User: What surface does this nanobody cover on the Bacteroides fragilis UPF0102 protein BF0706?

Target: MAEHNLLGKAGEDAAVDYLERHDYVIRHRNWRKGHFELDIVAAKNGELIIVEVKTRSDTDFALPQDAVTPQKIRRTVIAADTYIKLFQIDEPVRFDIITVIGKTGNFRIEHIKEAFYPPLF

Starting nanobody: QVQLVESGGGSVQAGGSLRLSCAASGYTSSIYAMGWFRQAPGKEREGVAALNYGPGFPYYADSVKGRFTVSLDNAKNTVYLQMNSLKPEDTALYYCAAARPSGRTRLLGHNKIYWGQGTQVTVSA

The predicted pose of the binder on its target:
């Protein structure tokens, strides 16, 4: 895809490979509907898992809170709500973050399960 | 199954400060967010400030950003609202809210939200 940099695309591929190796079933990648976007939609053990993927080089120091802002959380939750209504999902929904660290061919994966919850408002 | 008790409301002059608190009791183990809403006469209830548990971030209505601060004491299941630089338009009944998962779905419209009875805040010019 001409609109993605090589590191970002390779990082998403690594996240998908990681999830598949850990028995997740990938339902969608880069799902879009209007303004809504979801990086990865996966399923495992009767749960729908919405995965936000962040790629980080070895030289980037980012605080854990820099990975997902409150505004991004809200957008992701609304996108997921749209997704579950469209596909008539009636299973629990979990929000995860995968951080892909390093360079193509030498990635490490950090997988934070249940990384955030819907806001009250 | 969850009870919320607010305190700290009252009357102040514009520019003043108040601190609200709300303690949650009962079945609190699955609460994932607590926060504050308000309702002025003739208006709909609106979100003011809230904080999700765990790796959460506080969030605010635009009208109160920079003036109000929400904080959470996890050990006591108690949320606080520090209200500074109060304006007459902040006059409202302030409700504590807590959210926990309802059934199998954790998304919008599927969570159980518990409400307190409210505490009145009145700001005079």
């Amino acid at each position: 895809m001409a609109e993605h940099n090589l590191l970002g695309k390779a990082g998403e591929d690594a996240a998908v490979d990681y999830l598949e190796r850990h028995d997740y079933v990938i339902r969608h990648r880069n799902w879009r509907k209007g303004h809504f976007e979801l990086d990865i939609v996966a399923a495992k053990n009767g749960e729908l898992i919405i995965v936000e993927v962040k790629t980080r080089s070895d030289t980037d120091f980012a605080l854990p809170q820099d990975a997902v802002t409150p505004q991004k959380i809200r957008r992701t939750v609304i996108a997921a709500d749209t997704y579950i209504k469209l596909f008539q999902i009636d299973e629990p929904v979990r929000f995860d973050i995968i951080t892909v660290i390093g360079k193509t061919g030498n990635f490490r994966i950090e997988h934070i399960k249940e990384a955030f919850y819907p806001p009250l408002f | 199954q969850v009870q919320l008790v607010e305190s700290g409301g009252g009357s102040v002059q514009a520019g003043g400060s108040l601190r609200l608190s709300c303690a949650a009791s009962g079945y609190t183990s699955s609460i994932y967010a607590m926060g504050w809403f308000r309702q002025a006469p003739g208006k709909e209830r609106e979100g003011v400030a809230a904080l999700n548990y765990g790796p959460g971030f506080p969030y605010y209505a635009d009208s109160v950003k920079g003036r109000f601060t929400v904080s959470l004491d996890n050990a006591k299941n108690t949320v606080y609202l520090q209200m500074n630089s109060l304006k007459p338009e902040d006059t409202a009944l302030y409700y504590c809210a807590a959210a926990r998962p309802s059934g199998r779905t954790r998304l919008l419209g599927h969570n159980k939200i518990y409400w307190g009875q409210g505490t009145q805040v009145t700001v005079s010019a």

Model: It covers the target's C-terminal loop, including Y117, L120 and F121, and a helical stretch from P70 to I84. Numbering is sequential along each chain, not an antibody scheme. Nothing here has been made or assayed: structures and binding effects are predictions.

User: What about the binder swaps Y32R, N52D and A97Y?

Model: Y32 in CDR1 rests on target Y117, N52 in CDR2 hydrogen-bonds to the backbone of Y117 and P118, and A97 in CDR3 grazes L120. Predicted binding is greatly reduced, so the start remains the incumbent. The mutant has no reliable placement, leaving no contacts to explain the loss.

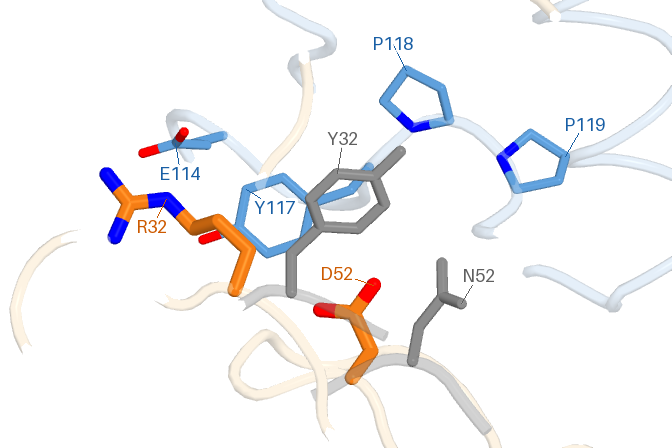
Y32R and N52D near target Y117 and P118, with old side chains gray, new ones orange and target residues blue. Throughout, dashed lines are the polar contacts of just the one model drawn; the text follows the consensus of the predictions, so the two can differ.

User: And P55L, P58T and N111Q?

Model: The two CDR2 prolines brush target A115 and P70, respectively, and N111 in CDR3 brushes P118. Predicted binding is improved, and all three carry forward. L55 nestles against target P64, Q65, I112 and A115, while the other two remain peripheral. Unlike proline, leucine has a backbone NH, which may explain its new backbone hydrogen bond with A115, though no swap is isolated.

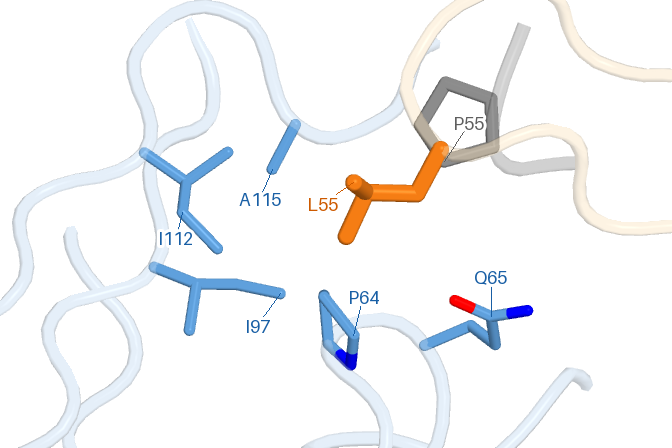
P55L with target P64, Q65, I112 and A115.

User: What do N52D, L55F and F57Y do?

Model: Within CDR2, N52 bonds to target Y117, L55 fills the A115 patch, and F57 meets Q65, V68, I73 and F116. This mutant's predicted binding is reduced. D52 has no lasting contact, F55 loses the A115 bond, and Y57 leaves F116 while bonding to the Q65 and V68 backbone. The new bonds apparently do not repay the disturbed fit.

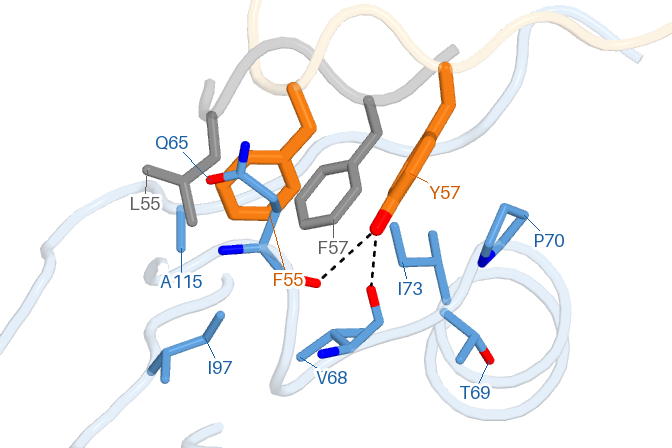
F57Y and L55F near target Q65, V68 and I97.

User: What about Y32R alone?

Model: Y32 lies against target Y117. With arginine, predicted binding is improved, making this the incumbent. R32 keeps that contact, while binder N52 gains target F116 and binder L108 gains I78. Arginine can lie along an aromatic ring, but the contacts do not clearly explain the gain.

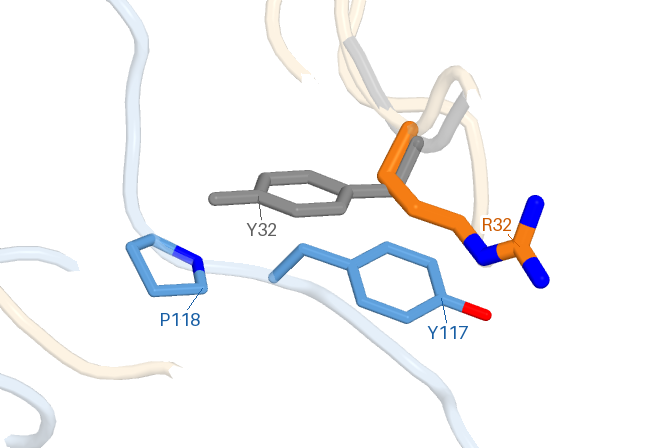
Y32R beside target Y117 and P118.

User: How about T105R and L107G in CDR3?

Model: T105 touches target I84 and D90 and pairs backbones with V93; L107 covers A80, D81, I84, V93 and F95. Predicted binding is essentially unchanged, so neither is kept. R105 disengages and G107 hardly reaches the target, but binder L108 moves onto A80, D81 and I84, possibly compensating.

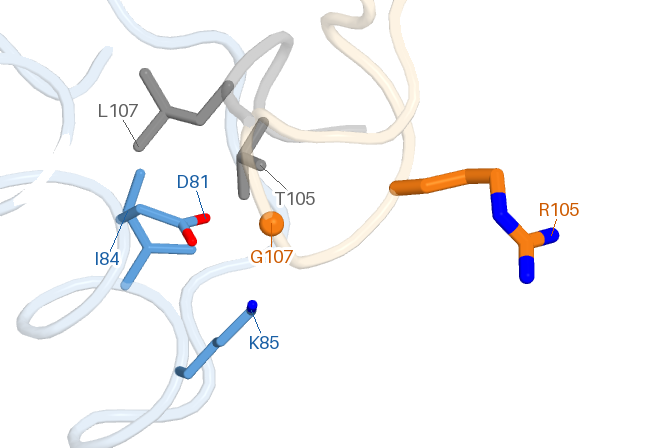
L107G and T105R near target D81 and I84, with the old binder overlaid on the new pose.

User: And R32S, N52G and Y59E?

Model: R32 contacts target Y117, and N52 contacts F116 and Y117. Y59 in CDR2 spans P70, P119 and F121 and bonds to the L120 backbone. Together the swaps leave predicted binding reduced. S32 retains Y117, but G52 loses its hold and E59 keeps only F121. Lost packing is a plausible cause, with the blame unassigned.

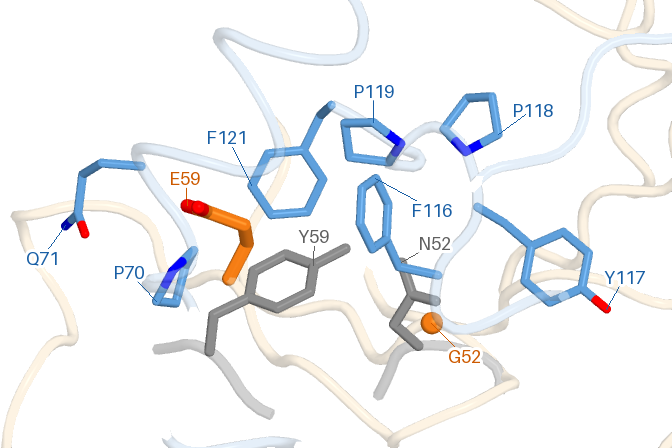
Y59E and N52G near target P70, Y117 and F121.

User: What does L108Y do?

Model: L108 in CDR3 leans on the target helix at V77 and I78. Predicted binding stays about level, and the incumbent stands. Tyrosine adds D81 and P119, suggesting there is room here but little reward for filling it.

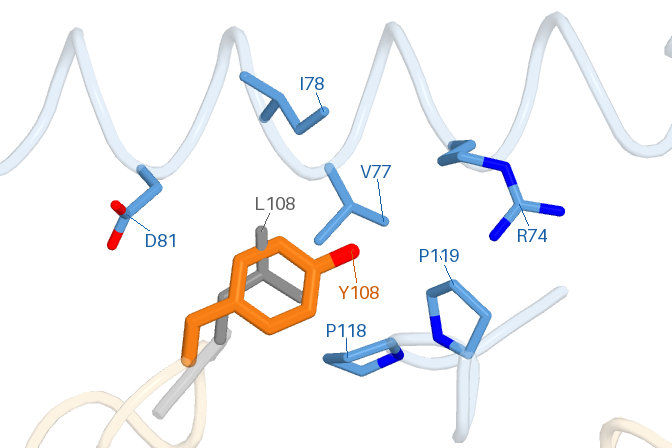
L108Y with target V77, I78, D81 and P119.

User: And N52W?

Model: N52 sits against target F116 and Y117, bonding to the latter's backbone. Predicted binding is sharply reduced. Tryptophan reaches I73, P118 and P119 and adds a backbone bond to P118, but binder L55 loses its A115 bond and binder Y53 leaves Y117. The large ring probably pushes its neighbors out of position.

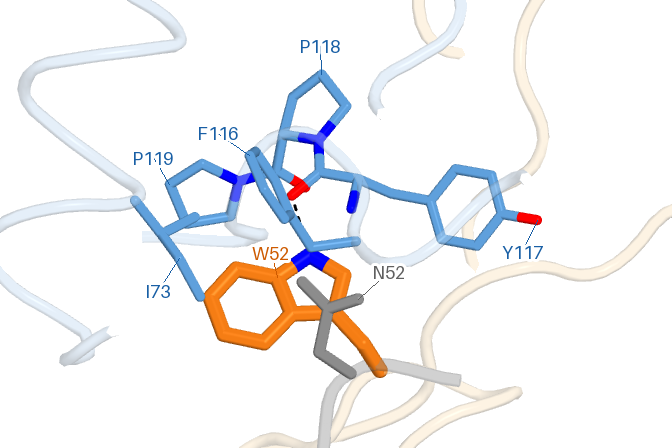
N52W among target I73, Y117, P118 and P119.

User: What about G35D with L55I?

Model: G35 in CDR1 skims target L120, while L55 touches Q65, I112 and A115. The pair shows reduced predicted binding. I55 keeps the backbone bond but trades Q65 for P64. D35 meets L120 and F121, and binder A50 loses L120. A charge against these hydrophobic residues could be costly, although isoleucine's different shape may also matter.

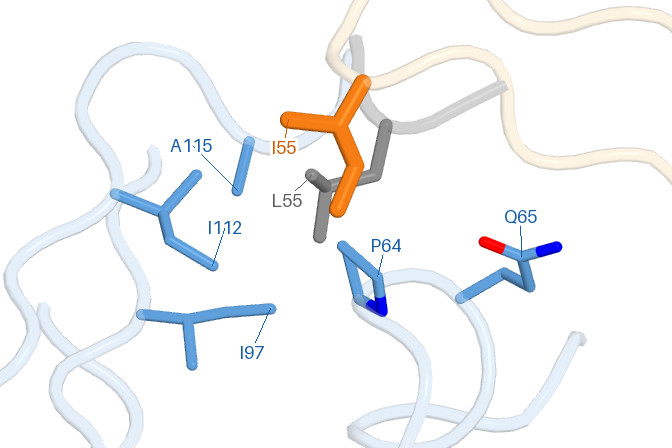
L55I near target P64, I112 and A115.

User: How does Y53L fare?

Model: Y53 in CDR2 rests against target Y117. Predicted binding is about the same, so tyrosine stays. Leucine only grazes Y117, implying that this ring contact contributes little.

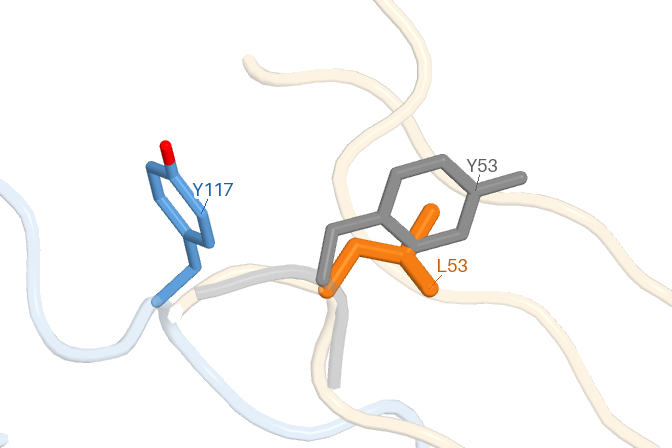
Y53L beside target Y117.

User: And N52I, L55H and L108K?

Model: N52 bonds to target Y117, L55 occupies the A115 patch, and L108 touches V77 and I78. Here predicted binding is reduced. I52 makes wider contact but loses the hydrogen bond, H55 loses Q65, and K108 merely brushes V77 and P118. Removing a polar partner from the backbone or putting polar groups against hydrophobic patches could each contribute.

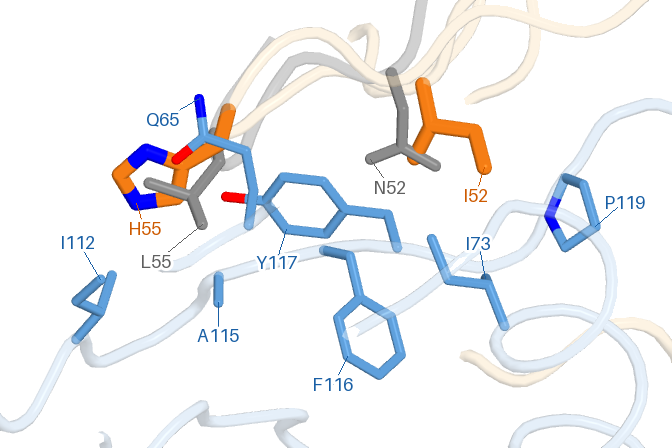
L55H and N52I near target I112, A115 and Y117.

User: What about R106Y?

Model: In the incumbent, this CDR3 arginine lightly touches target P92 and P118. The swap leaves predicted binding roughly unchanged and is not kept. Tyrosine meets K85 instead, so the position seems to tolerate different chemistry.

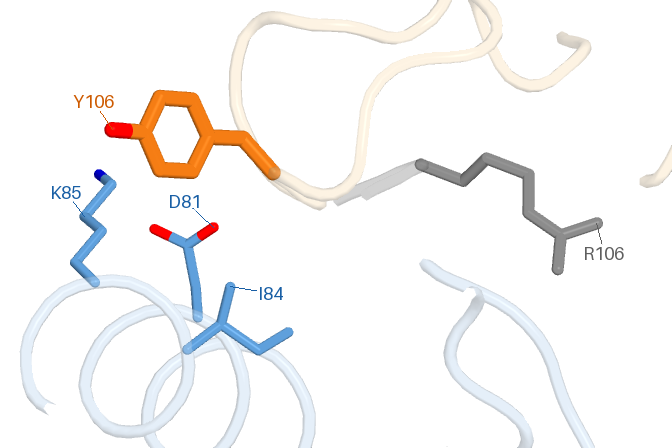
R106Y near target K85, with the old binder overlaid on the new pose.

User: And N52D with L108V?

Model: N52 contacts target F116 and Y117, and L108 contacts V77 and I78. Predicted binding is improved, and both join the incumbent. D52, similar in size to asparagine, preserves those contacts and the Y117 backbone bond, while V108 shifts to P118. A carboxylate may accept that bond better, but neither swap is isolated. With R32 and D52 now coexisting, A97Y becomes the main suspect in the first mutant.

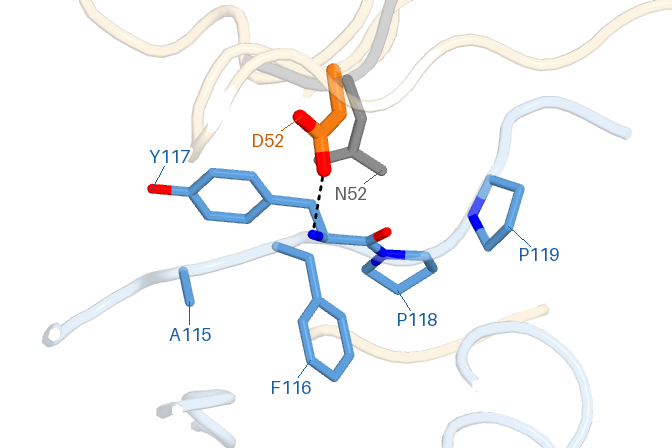
N52D with target F116, Y117 and P118.

User: What do R104N, T105R and I113L do?

Model: In CDR3, R104 forms a salt bridge with target D90, T105 skims I84, E91 and V93, and I113 skims L120. Predicted binding holds roughly steady, so none is kept. N104 disengages, R105 meets P92, and L113 stays peripheral. Binder V108 takes over target A80, D81 and I84 from L107, again suggesting an adaptable loop.

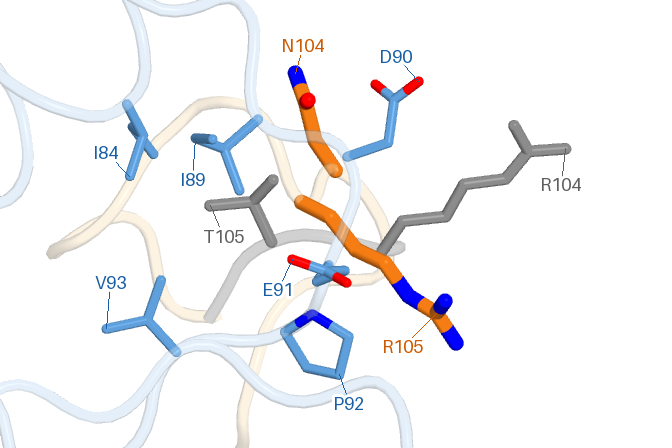
T105R and R104N near target D90 and P92.

User: And L55F with F57N?

Model: L55 touches target P64, Q65, I112 and A115, and F57 touches Q65, V68, I73 and F116. Predicted binding is heavily reduced. F55 keeps leucine's contacts and adds I97, but N57 retains only I73, and binder D52 loses F116. Removing the ring at 57 likely leaves a hydrophobic gap, though F55 may share the blame.

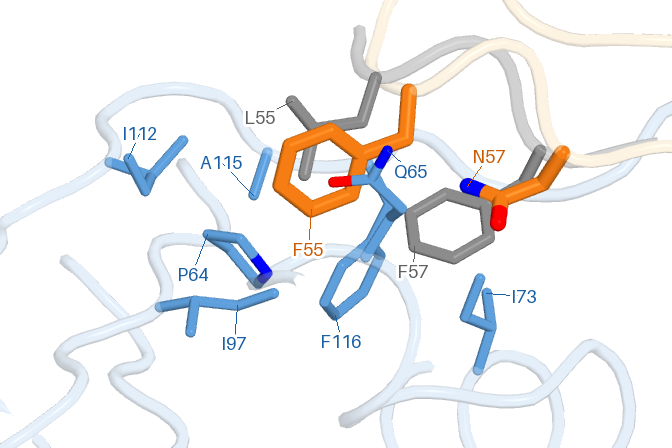
L55F and F57N near target Q65, I73 and F116.

User: Which design comes out best overall?

Model: The one carrying Y32R, N52D, P55L, P58T, L108V and N111Q. It has a confidently modelled interface, and predicted binding is greatly improved over the start.

Its sequence: QVQLVESGGGSVQAGGSLRLSCAASGYTSSIRAMGWFRQAPGKEREGVAALDYGLGFTYYADSVKGRFTVSLDNAKNTVYLQMNSLKPEDTALYYCAAARPSGRTRLVGHQKIYWGQGTQVTVSA

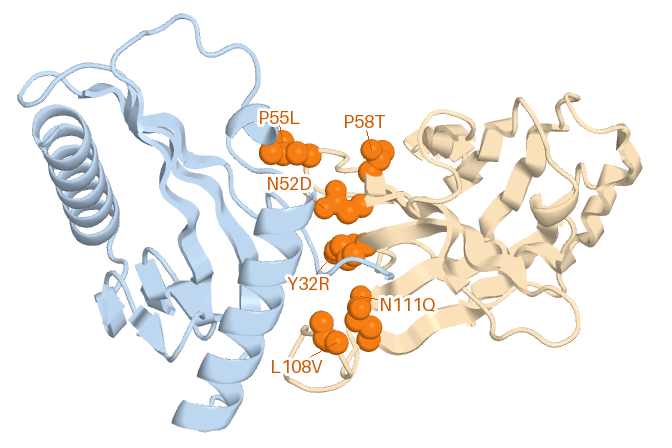
The whole final complex, target pale blue and binder pale orange, with side chains that differ from the start as orange spheres.

User: So what does this target want from a binder?

Model: The predictions favor a close CDR2 fit along the target's C-terminal loop. That means a compact hydrogen-bonding residue at binder 52 for the Y117 backbone, leucine at 55 by I112 and A115, phenylalanine at 57 by V68 and F116, and tyrosine at 59 by P119 and F121. Much of this evidence comes from combined swaps.

Arginine is favored over tyrosine at binder 32. Binder A33, F37 and A50, never varied, give target L120 and F121 a hydrophobic seat. CDR3 covers the target helix but seems more forgiving from 104 to 108.

The predictions argue against tryptophan at binder 52 and, less certainly, bulk at 97, charge at 35 or 59, and losing the ring at 57.